# Editing an antibody against ribosomal protein uS15

A loop phenylalanine, surrounded by heavy-chain side chains, marked the site where an antibody Fv met small ribosomal subunit protein uS15 from *Thermus thermophilus*. Beside it lay an arginine, a proline and charged residues from nearby helices.

Target sequence: PITKEEKQKVIQEFARFPGDTGSTEVQVALLTLRINRLSEHLKVHKKDHHSHRGLLMMVGQRRRLLRYLQREDPERYRALIEKLGIRG

Starting design: VH: QVQLVQSGAEVKKPGSSVKVSCKASGYTLTGSIISWVRQAPGQGLEYLGIIDALDGNTNYNEKFKGRVTITADKSTSTAYMELSSLRSEDTAVYYCARDSGGSPPYAYAFAVWGQGTMVTVSS VL: DVVMTQSPLSLPVTLGQPASISCRSSQSQDDNNVLNALYWFQQRPGQSPRRLIYKTSERSSGVPDRFSGSGSGTDFTLKISRVEAEDVGVYYCMQVSVNGYTFGQGTKLEIK

The predicted pose of the binder on its target:
């Protein structure tokens, strides 16, 4: 489970302005934290089919947000994927 | 080169609303962070709120929550600040300002300022 | 709520002499709710404010090197090594937190 402290740290790292909890960057970063944590969980708990479905949904959500950002602001998109270490 | 050009001065009656525009010149506003600040005559600077012009995501100074609305129109590269239920105390010069750019978490705020818009509230 | 207190509020200075403006925050820069350290702005008579310093000590483009910022925690300082006539105006500090921006009350610099 993701702690409140871990979530806040990610928000602060990716916020675009004071009070930003909802920008595309913040949303993608939070999804990436959740995706990574759930991926590690599934390496140990391989028969947890509910969590696997959840992982697929989050990956799809992140992809849609990344495609949106890539279309609207390619420079922000490139900076975001570089900072997170993910492939667009 | 890069400028923020604001709408002209306004005279308003108490209880009405004012909407000030802030148009980007020499660049697009898409993805820009625009902040709004005011300065009553002879007084200091007071933050009102902020918007990411790409997705419309905002944050407001708690003092003005419920009265201030900040929006942006990507197609015209223009941000707007609307203040409702005006009082004589709202008489001030209203400024917009933008970041100098940069990736999160570094908000390099207030790098470029508009020329200001005088709003006078009088009966 | 964050309160930014500037000192002095009025600063008469002789041309060519140094000037120093203090800014104290009610909330430490070490607090998790504080971002991007401290900013300084200059507002010349009749003009829009202009950013001088961001991130406590970084000069904005076009700002002469006679301006410098320093500080940490709750205490910050703007220094002008040699005051020139064009430096007349009001100087504001500003703290960035997770919830927004808070300006100091201003310091009016005048040539005596």
């Amino acid at each position: 489970p993701i702690t409140k402290e871990e979530k806040q740290k990610v928000i602060q790292e990716f916020a675009r302005f004071p009070g930003d909890t909802g920008s595309t960057e913040v949303q993608v970063a939070l999804l990436t934290l959740r995706i990574n944590r759930l991926s590690e969980h599934l390496k140990v708990h391989k028969k947890d089919h509910h969590s696997h479905r959840g992982l697929l949904m989050m990956v799809g959500q992140r992809r849609r947000l990344l495609r949106y950002l890539q279309r609207e602001d390619p420079e922000r998109y490139r900076a975001l994927i570089e900072k997170l270490g993910i492939r667009g | 080169q890069v400028q923020l050009v604001q709408s002209g001065a306004e005279v308003k009656k108490p209880g009405s609303s004012v909407k000030v525009s802030c148009k980007a010149s020499g660049y697009t506003l898409t993805g820009s962070i625009i902040s709004w600040v005011r300065q009553a005559p002879g007084q200091g600077l007071e933050y009102l709120g902020i918007i990411d012009a790409l997705d419309g995501n905002t944050n407001y100074n708690e003092k003005f929550k419920g009265r201030v609305t900040i929006t942006a129109d990507k197609s015209t590269s223009t941000a707007y600040m609307e203040l409702s239920s005006l009082r004589s105390e709202d008489t001030a010069v209203y400024y917009c300002a933008r970041d100098s750019g940069g990736s999160p978490p570094y908000a390099y705020a207030f790098a470029v300022w508009g020329q200001g818009t005088m709003v006078t509230v009088s009966s | 709520d964050v309160v930014m207190t500037q000192s002095p509020l009025s600063l008469p200075v002789t041309l060519g002499q140094p000037a120093s403006i203090s800014c104290r925050s009610s909330q430490s820069q070490d607090d998790n709710n504080v971002l991007n350290a401290l900013y300084w702005f200059q507002q010349r008579p009749g003009q829009s404010p202009r950013r001088l310093i961001y991130k406590t000590s970084e000069r904005s483009s076009g700002v002469p090197d006679r301006f410098s910022g320093s500080g940490s925690g709750t205490d910050f300082t703007l220094k002008i090594s040699r005051v020139e006539a064009e430096d007349v105006g009001v100087y504001y500090c500003m703290q960035v937190s997770v919830n927004g921006y808070t300006f100091g009350q201003g310091t009016k610099l005048e040539i005596k």

All structures and outcomes here were computed, not measured. The prefixes H: and L: mark the antibody's heavy and light chains, each numbered sequentially, while target residues have no prefix. Each trial edited the template, meaning the best design so far.

## Trial 1: proline in place of L:Val98, serine in place of L:Asn99

In CDR-L3, the valine lay against Gln12 and shared a backbone hydrogen bond with Gly19, while the asparagine grazed Pro18 and Gly19. Predicted binding hardly changed. Proline kept the backbone bond but lost Gln12, and serine made no lasting contact, suggesting that neither original side chain was essential.

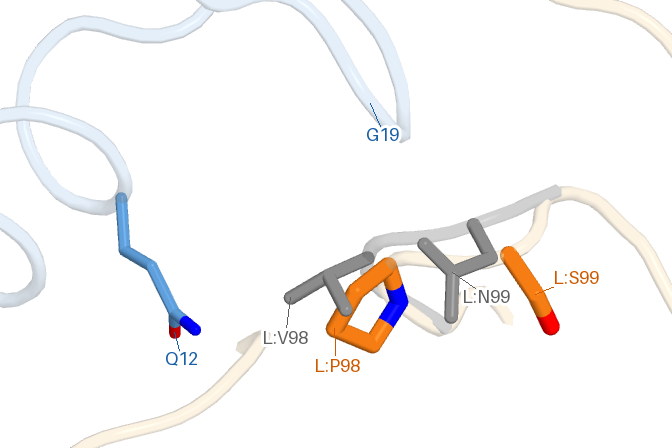
Proline and serine in place of L:Val98 and L:Asn99, near Gln12 and Gly19, with old side chains gray, new ones orange and target residues blue. Only one of the repeated predictions is pictured each time, with dashes for its possible hydrogen bonds; some don't hold up in repeat predictions, and the text doesn't count them.

## Trial 2: tyrosine in place of H:Ile33, H:Pro105 and L:Ser97

The CDR-H1 isoleucine rested on Arg16 and Phe17, the CDR-H3 proline brushed Ala15, and the serine brushed Pro18. The variant was a far poorer predicted binder. Both heavy-chain tyrosines added contacts around Arg16, but H:Asp52 lost its salt bridge to that residue. The rings may have crowded out a more valuable interaction.

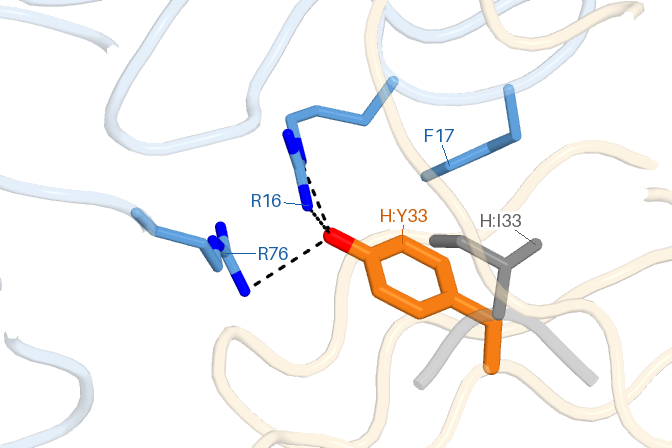
Tyrosine in place of H:Ile33, with Arg16, Phe17 and Arg76.

## Trial 3: asparagine in place of H:Pro105, tyrosine in place of L:Asn99

The old residues only skimmed the target, at Ala15 and at Pro18 and Gly19 respectively. The modelled interaction got weaker. H:Asn105 bonded backbone to backbone with Ala15 and met Arg16, while the tyrosine stayed peripheral. Packing lost elsewhere, on Gln12, Phe17 and Gly19, perhaps outweighed the gains.

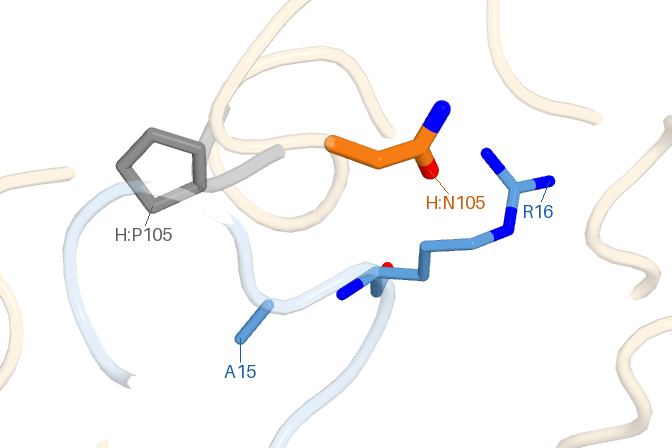
Asparagine in place of H:Pro105, near Ala15 and Arg16, with the old binder overlaid on the new pose.

## Trial 4: threonine in place of L:Ser97, leucine in place of L:Val98

The serine grazed Pro18, and the valine contacted Gln12 and Gly19. These edits were computed to be neutral. Both replacements repeated those contacts, which probably explained the tolerance.

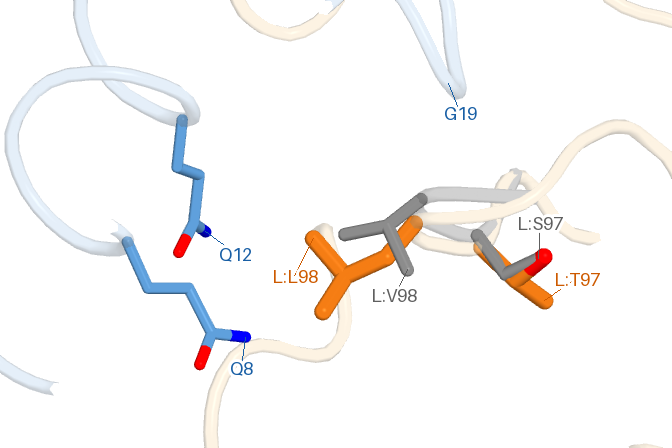
Threonine and leucine in place of L:Ser97 and L:Val98, with Gln8, Gln12 and Gly19.

## Trial 5: serine in place of H:Gly31, threonine in place of L:Gly100

The first glycine lightly touched Arg16, Asp73 and Arg76, and the second Pro18. This variant was predicted to bind more tightly and became the template. Serine hydrogen-bonded to Asp73, while threonine remained marginal. A hydroxyl suits a carboxylate partner and may have helped, although neither edit was tested alone.

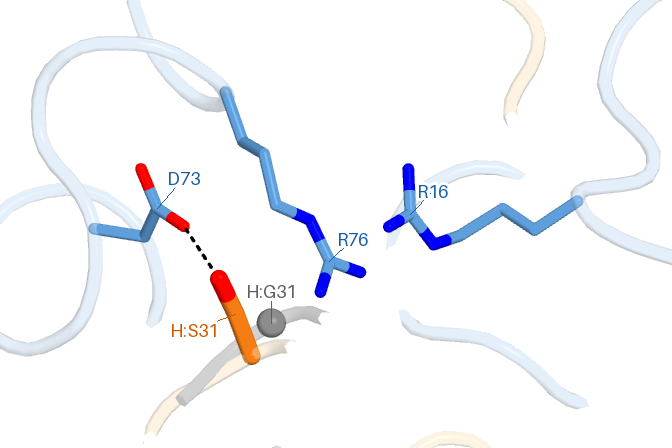
Serine in place of H:Gly31, with Arg16, Asp73 and Arg76.

## Trial 6: isoleucine in place of L:Val98, phenylalanine in place of L:Thr100

The valine still met Gln12 and Gly19, and the threonine scarcely reached Pro18. The modelled interaction stayed about level. Isoleucine kept only the Gly19 bond, and phenylalanine merely brushed Pro18, apparently finding little surface to cover.

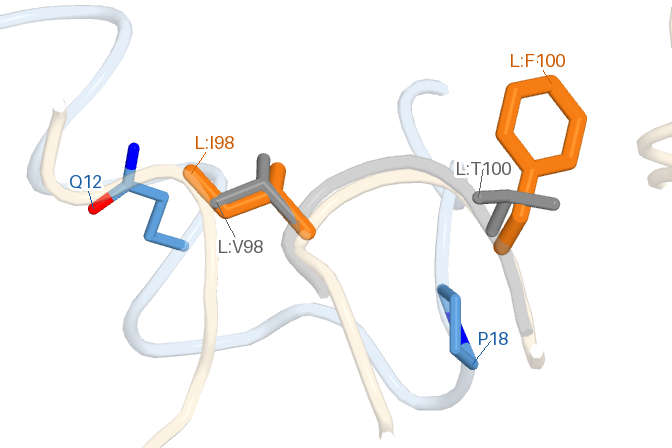
Isoleucine and phenylalanine in place of L:Val98 and L:Thr100, with Gln12 and Pro18.

## Trial 7: tryptophan in place of L:Val98, isoleucine in place of L:Thr100

The same pair, facing Gln12, Gly19 and Pro18, was edited again. The calculation showed no clear preference. Tryptophan kept the backbone bond and spread over Gln8, Ile11, Gln12, Gly19 and Thr21, while isoleucine grazed Pro18. Losses elsewhere, including H:Asn59 packing against Phe17, may have offset the wider contact.

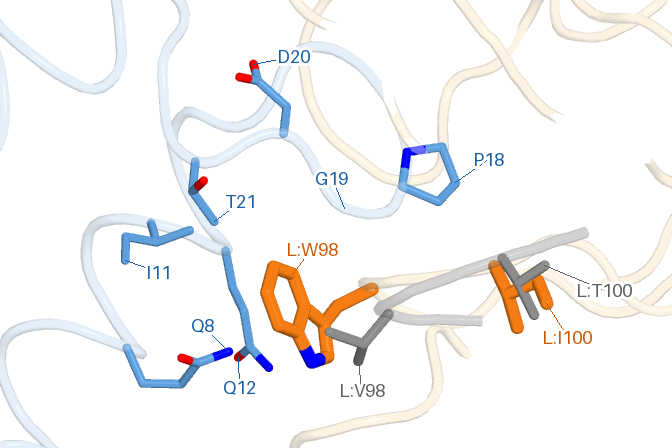
Tryptophan and isoleucine in place of L:Val98 and L:Thr100, with Gln8, Ile11, Gln12 and Pro18 through Thr21.

## Trial 8: lysine in place of H:Ser31, arginine in place of L:Asn33

The serine bonded to Asp73, whereas the CDR-L1 asparagine had no stable partner. The result was probably a poorer predicted binder. Lysine formed no salt bridge with Asp73, arginine found no partner, and H:Asp55 and H:Asn59 lost bonds to the target backbone. Opposite charge nearby was apparently not enough.

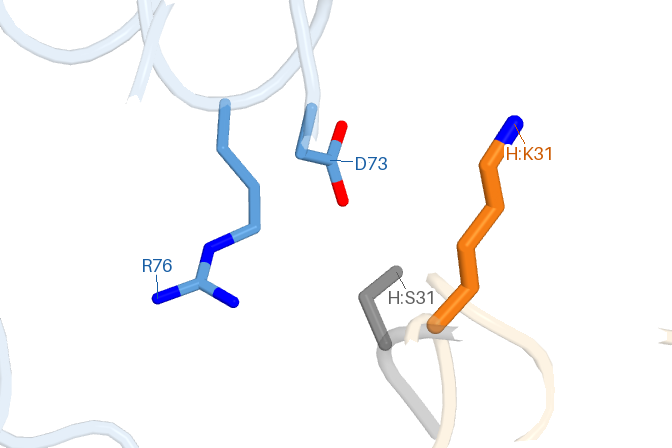
Lysine in place of H:Ser31, with Asp73 and Arg76.

## Trial 9: serine in place of H:Asp55 and H:Asn59, threonine in place of L:Asn33

In CDR-H2, H:Asp55 bonded to the Thr24 backbone, and H:Asn59 to the Pro18 backbone while touching Phe17 and Gly19. L:Asn33 was unengaged. The edits were disfavored by the calculation. H:Ser55 lost contact, H:Ser59 kept all but Gly19, and the threonine skimmed Gln12. The serines were plausibly too short to preserve the fit.

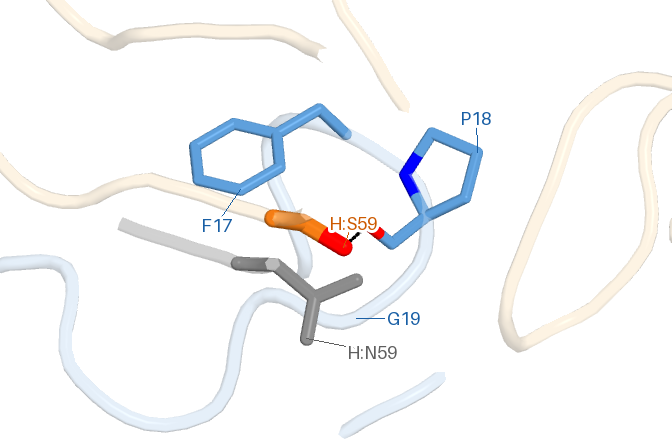
Serine in place of H:Asn59, with Phe17, Pro18 and Gly19.

## Trial 10: proline in place of H:Ile33 and L:Val98

In this template the isoleucine only brushed Arg16 and Phe17, while the valine met Gln12 and Gly19. The modelled interaction got stronger, and both prolines were carried forward. H:Pro33 settled against Phe17, and L:Pro98 kept the Gly19 bond. H:Thr30 gained bonds to Asp73 and Arg76, and H:Ser31 traded Asp73 for a backbone bond to Arg16. Proline restricts the backbone and may have shaped CDR-H1 favorably, though its share was not isolated.

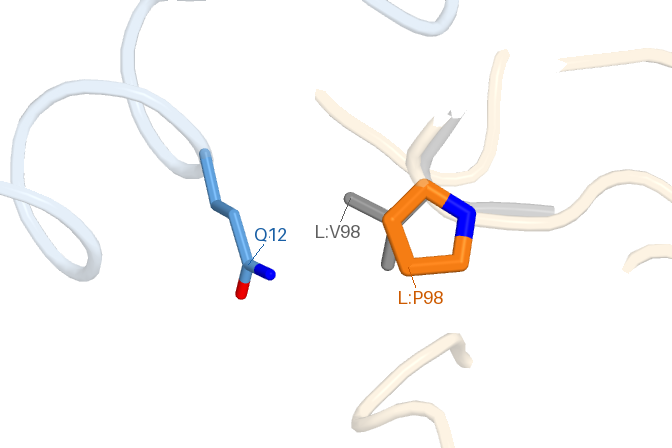
Proline in place of L:Val98, with Gln12.

## Trial 11: serine in place of H:Gly102 and L:Asn99

The glycine grazed Ala15 and Arg16, and the asparagine Pro18 and Gly19. Predicted binding was essentially unchanged. Both serines remained at the fringe, presumably too loosely engaged to matter.

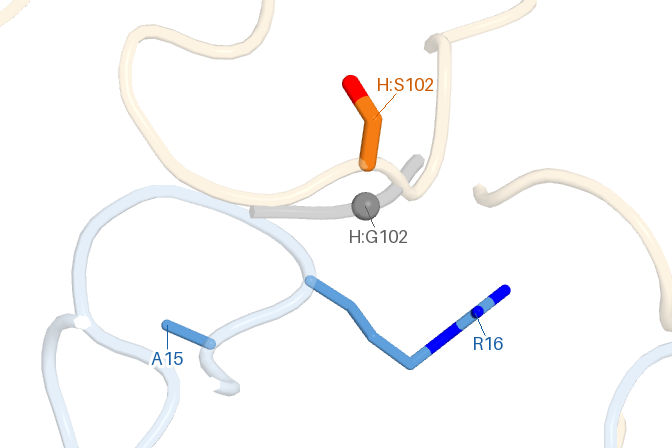
Serine in place of H:Gly102, with Ala15 and Arg16.

## Trial 12: histidine in place of H:Ser31, valine in place of H:Ile50, tyrosine in place of H:Asn59

The serine's backbone bonded to Arg16. The other two flanked Phe17, with the asparagine also bonding to Pro18. This variant was predicted to bind slightly more weakly. Histidine added bonds to Asp73 and Glu75, and valine and tyrosine still met Phe17, but the Pro18 bond vanished, possibly tipping the balance.

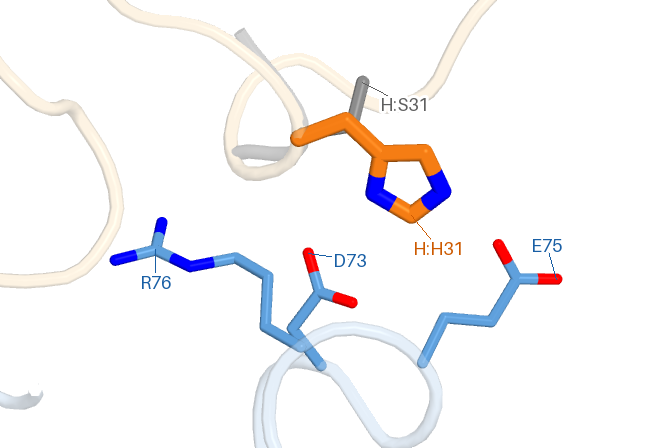
Histidine in place of H:Ser31, with Asp73, Glu75 and Arg76.

## Trial 13: alanine in place of H:Asn57, arginine in place of H:Ser103, serine in place of L:Asn99

H:Asn57 touched Phe17, Gly22 and Ser23 and bonded to Asp20. H:Ser103 bonded to Lys83 and the Glu13 backbone, while L:Asn99 skimmed Pro18 and Gly19. The combination was computed to be favorable and became the template. Alanine retained Phe17 and Ser23, arginine had no lasting contact, and serine stayed peripheral. A smaller side chain perhaps let CDR-H2 sit closer, since H:Asp52 gained packing against Arg16 and H:Asp55 against Ser23, but the contacts did not clearly explain the gain.

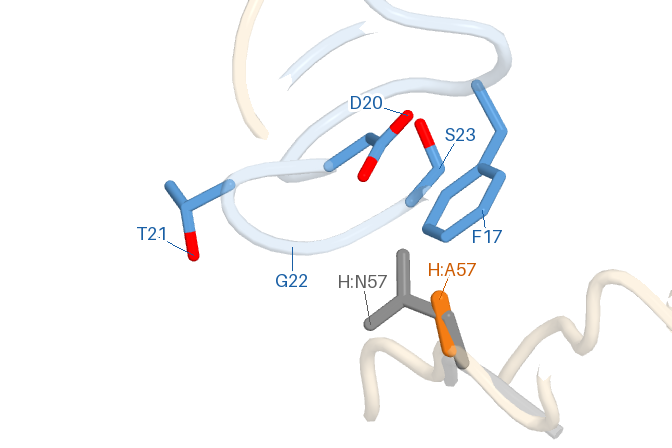
Alanine in place of H:Asn57, with Phe17 and Asp20 through Ser23.

## Trial 14: tyrosine in place of H:Ser32, leucine in place of H:Pro33, asparagine in place of H:Pro104

H:Ser32 brushed Arg16, H:Pro33 now only grazed Arg16 and Phe17, and H:Pro104 lacked a steady partner. The variant was a poorer predicted binder. Of the replacements, only leucine engaged the target, at Phe17. H:Thr30 and H:Ser31 lost their hydrogen bonds, again suggesting that the shape of CDR-H1 mattered.

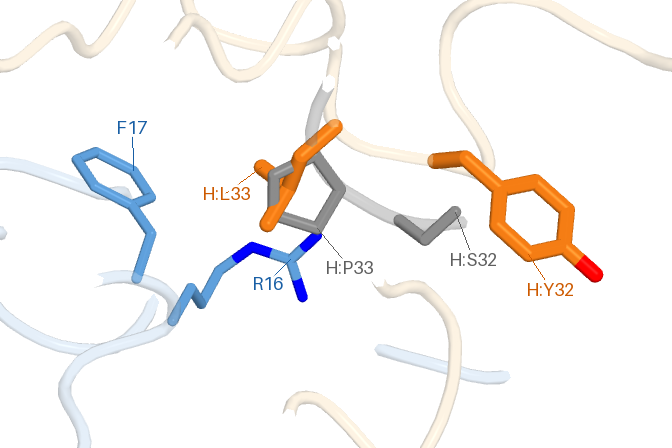
Tyrosine and leucine in place of H:Ser32 and H:Pro33, with Arg16 and Phe17.

## What the target wanted

The best design came from trial 13 and retained the edits of trials 5 and 10. It was a far better predicted binder than the start, with a confidently modelled interface.

Final design: VH: QVQLVQSGAEVKKPGSSVKVSCKASGYTLTSSPISWVRQAPGQGLEYLGIIDALDGATNYNEKFKGRVTITADKSTSTAYMELSSLRSEDTAVYYCARDSGGRPPYAYAFAVWGQGTMVTVSS VL: DVVMTQSPLSLPVTLGQPASISCRSSQSQDDNNVLNALYWFQQRPGQSPRRLIYKTSERSSGVPDRFSGSGSGTDFTLKISRVEAEDVGVYYCMQVSPSTYTFGQGTKLEIK

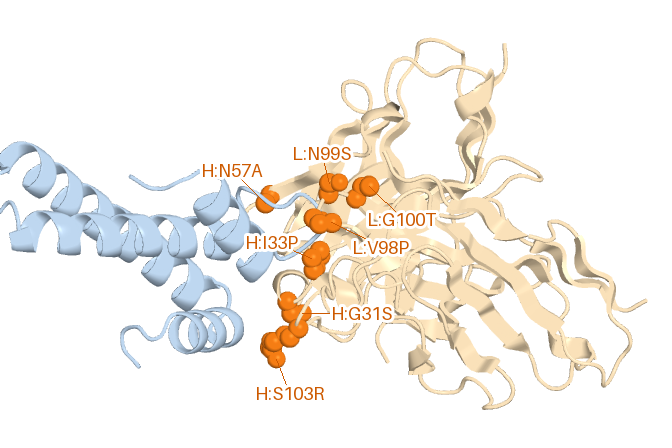
The final complex, with the target pale blue, the binder pale orange and side chains differing from the start as orange spheres.

The predictions favored compact packing around Phe17 from H:Ile50, H:Ala57 and H:Asn59, whose polar side chain also bonded to the Pro18 backbone. Acidic H:Asp52 paired with Arg16 and Arg76, and H:Asp55 bonded to Thr24. Hydrophobic H:Leu54 covered Tyr68, Leu69, Glu72 and Arg76, while framework H:Lys74 paired with Glu72.

In CDR-H1, they favored small polar residues at H:30 and H:31 alongside H:Pro33, with bonds to Asp73, Arg76 and Arg16. In the light chain, aromatic L:Tyr101 covered Pro18, and L:98 kept its Gly19 backbone bond with every side chain tried.

The calculation disfavored combinations that put tyrosine or leucine at H:33, replaced H:Pro105, enlarged H:Ser31 or shortened H:Asp55 and H:Asn59. Extra bulk at L:98 and L:100 brought no predicted benefit.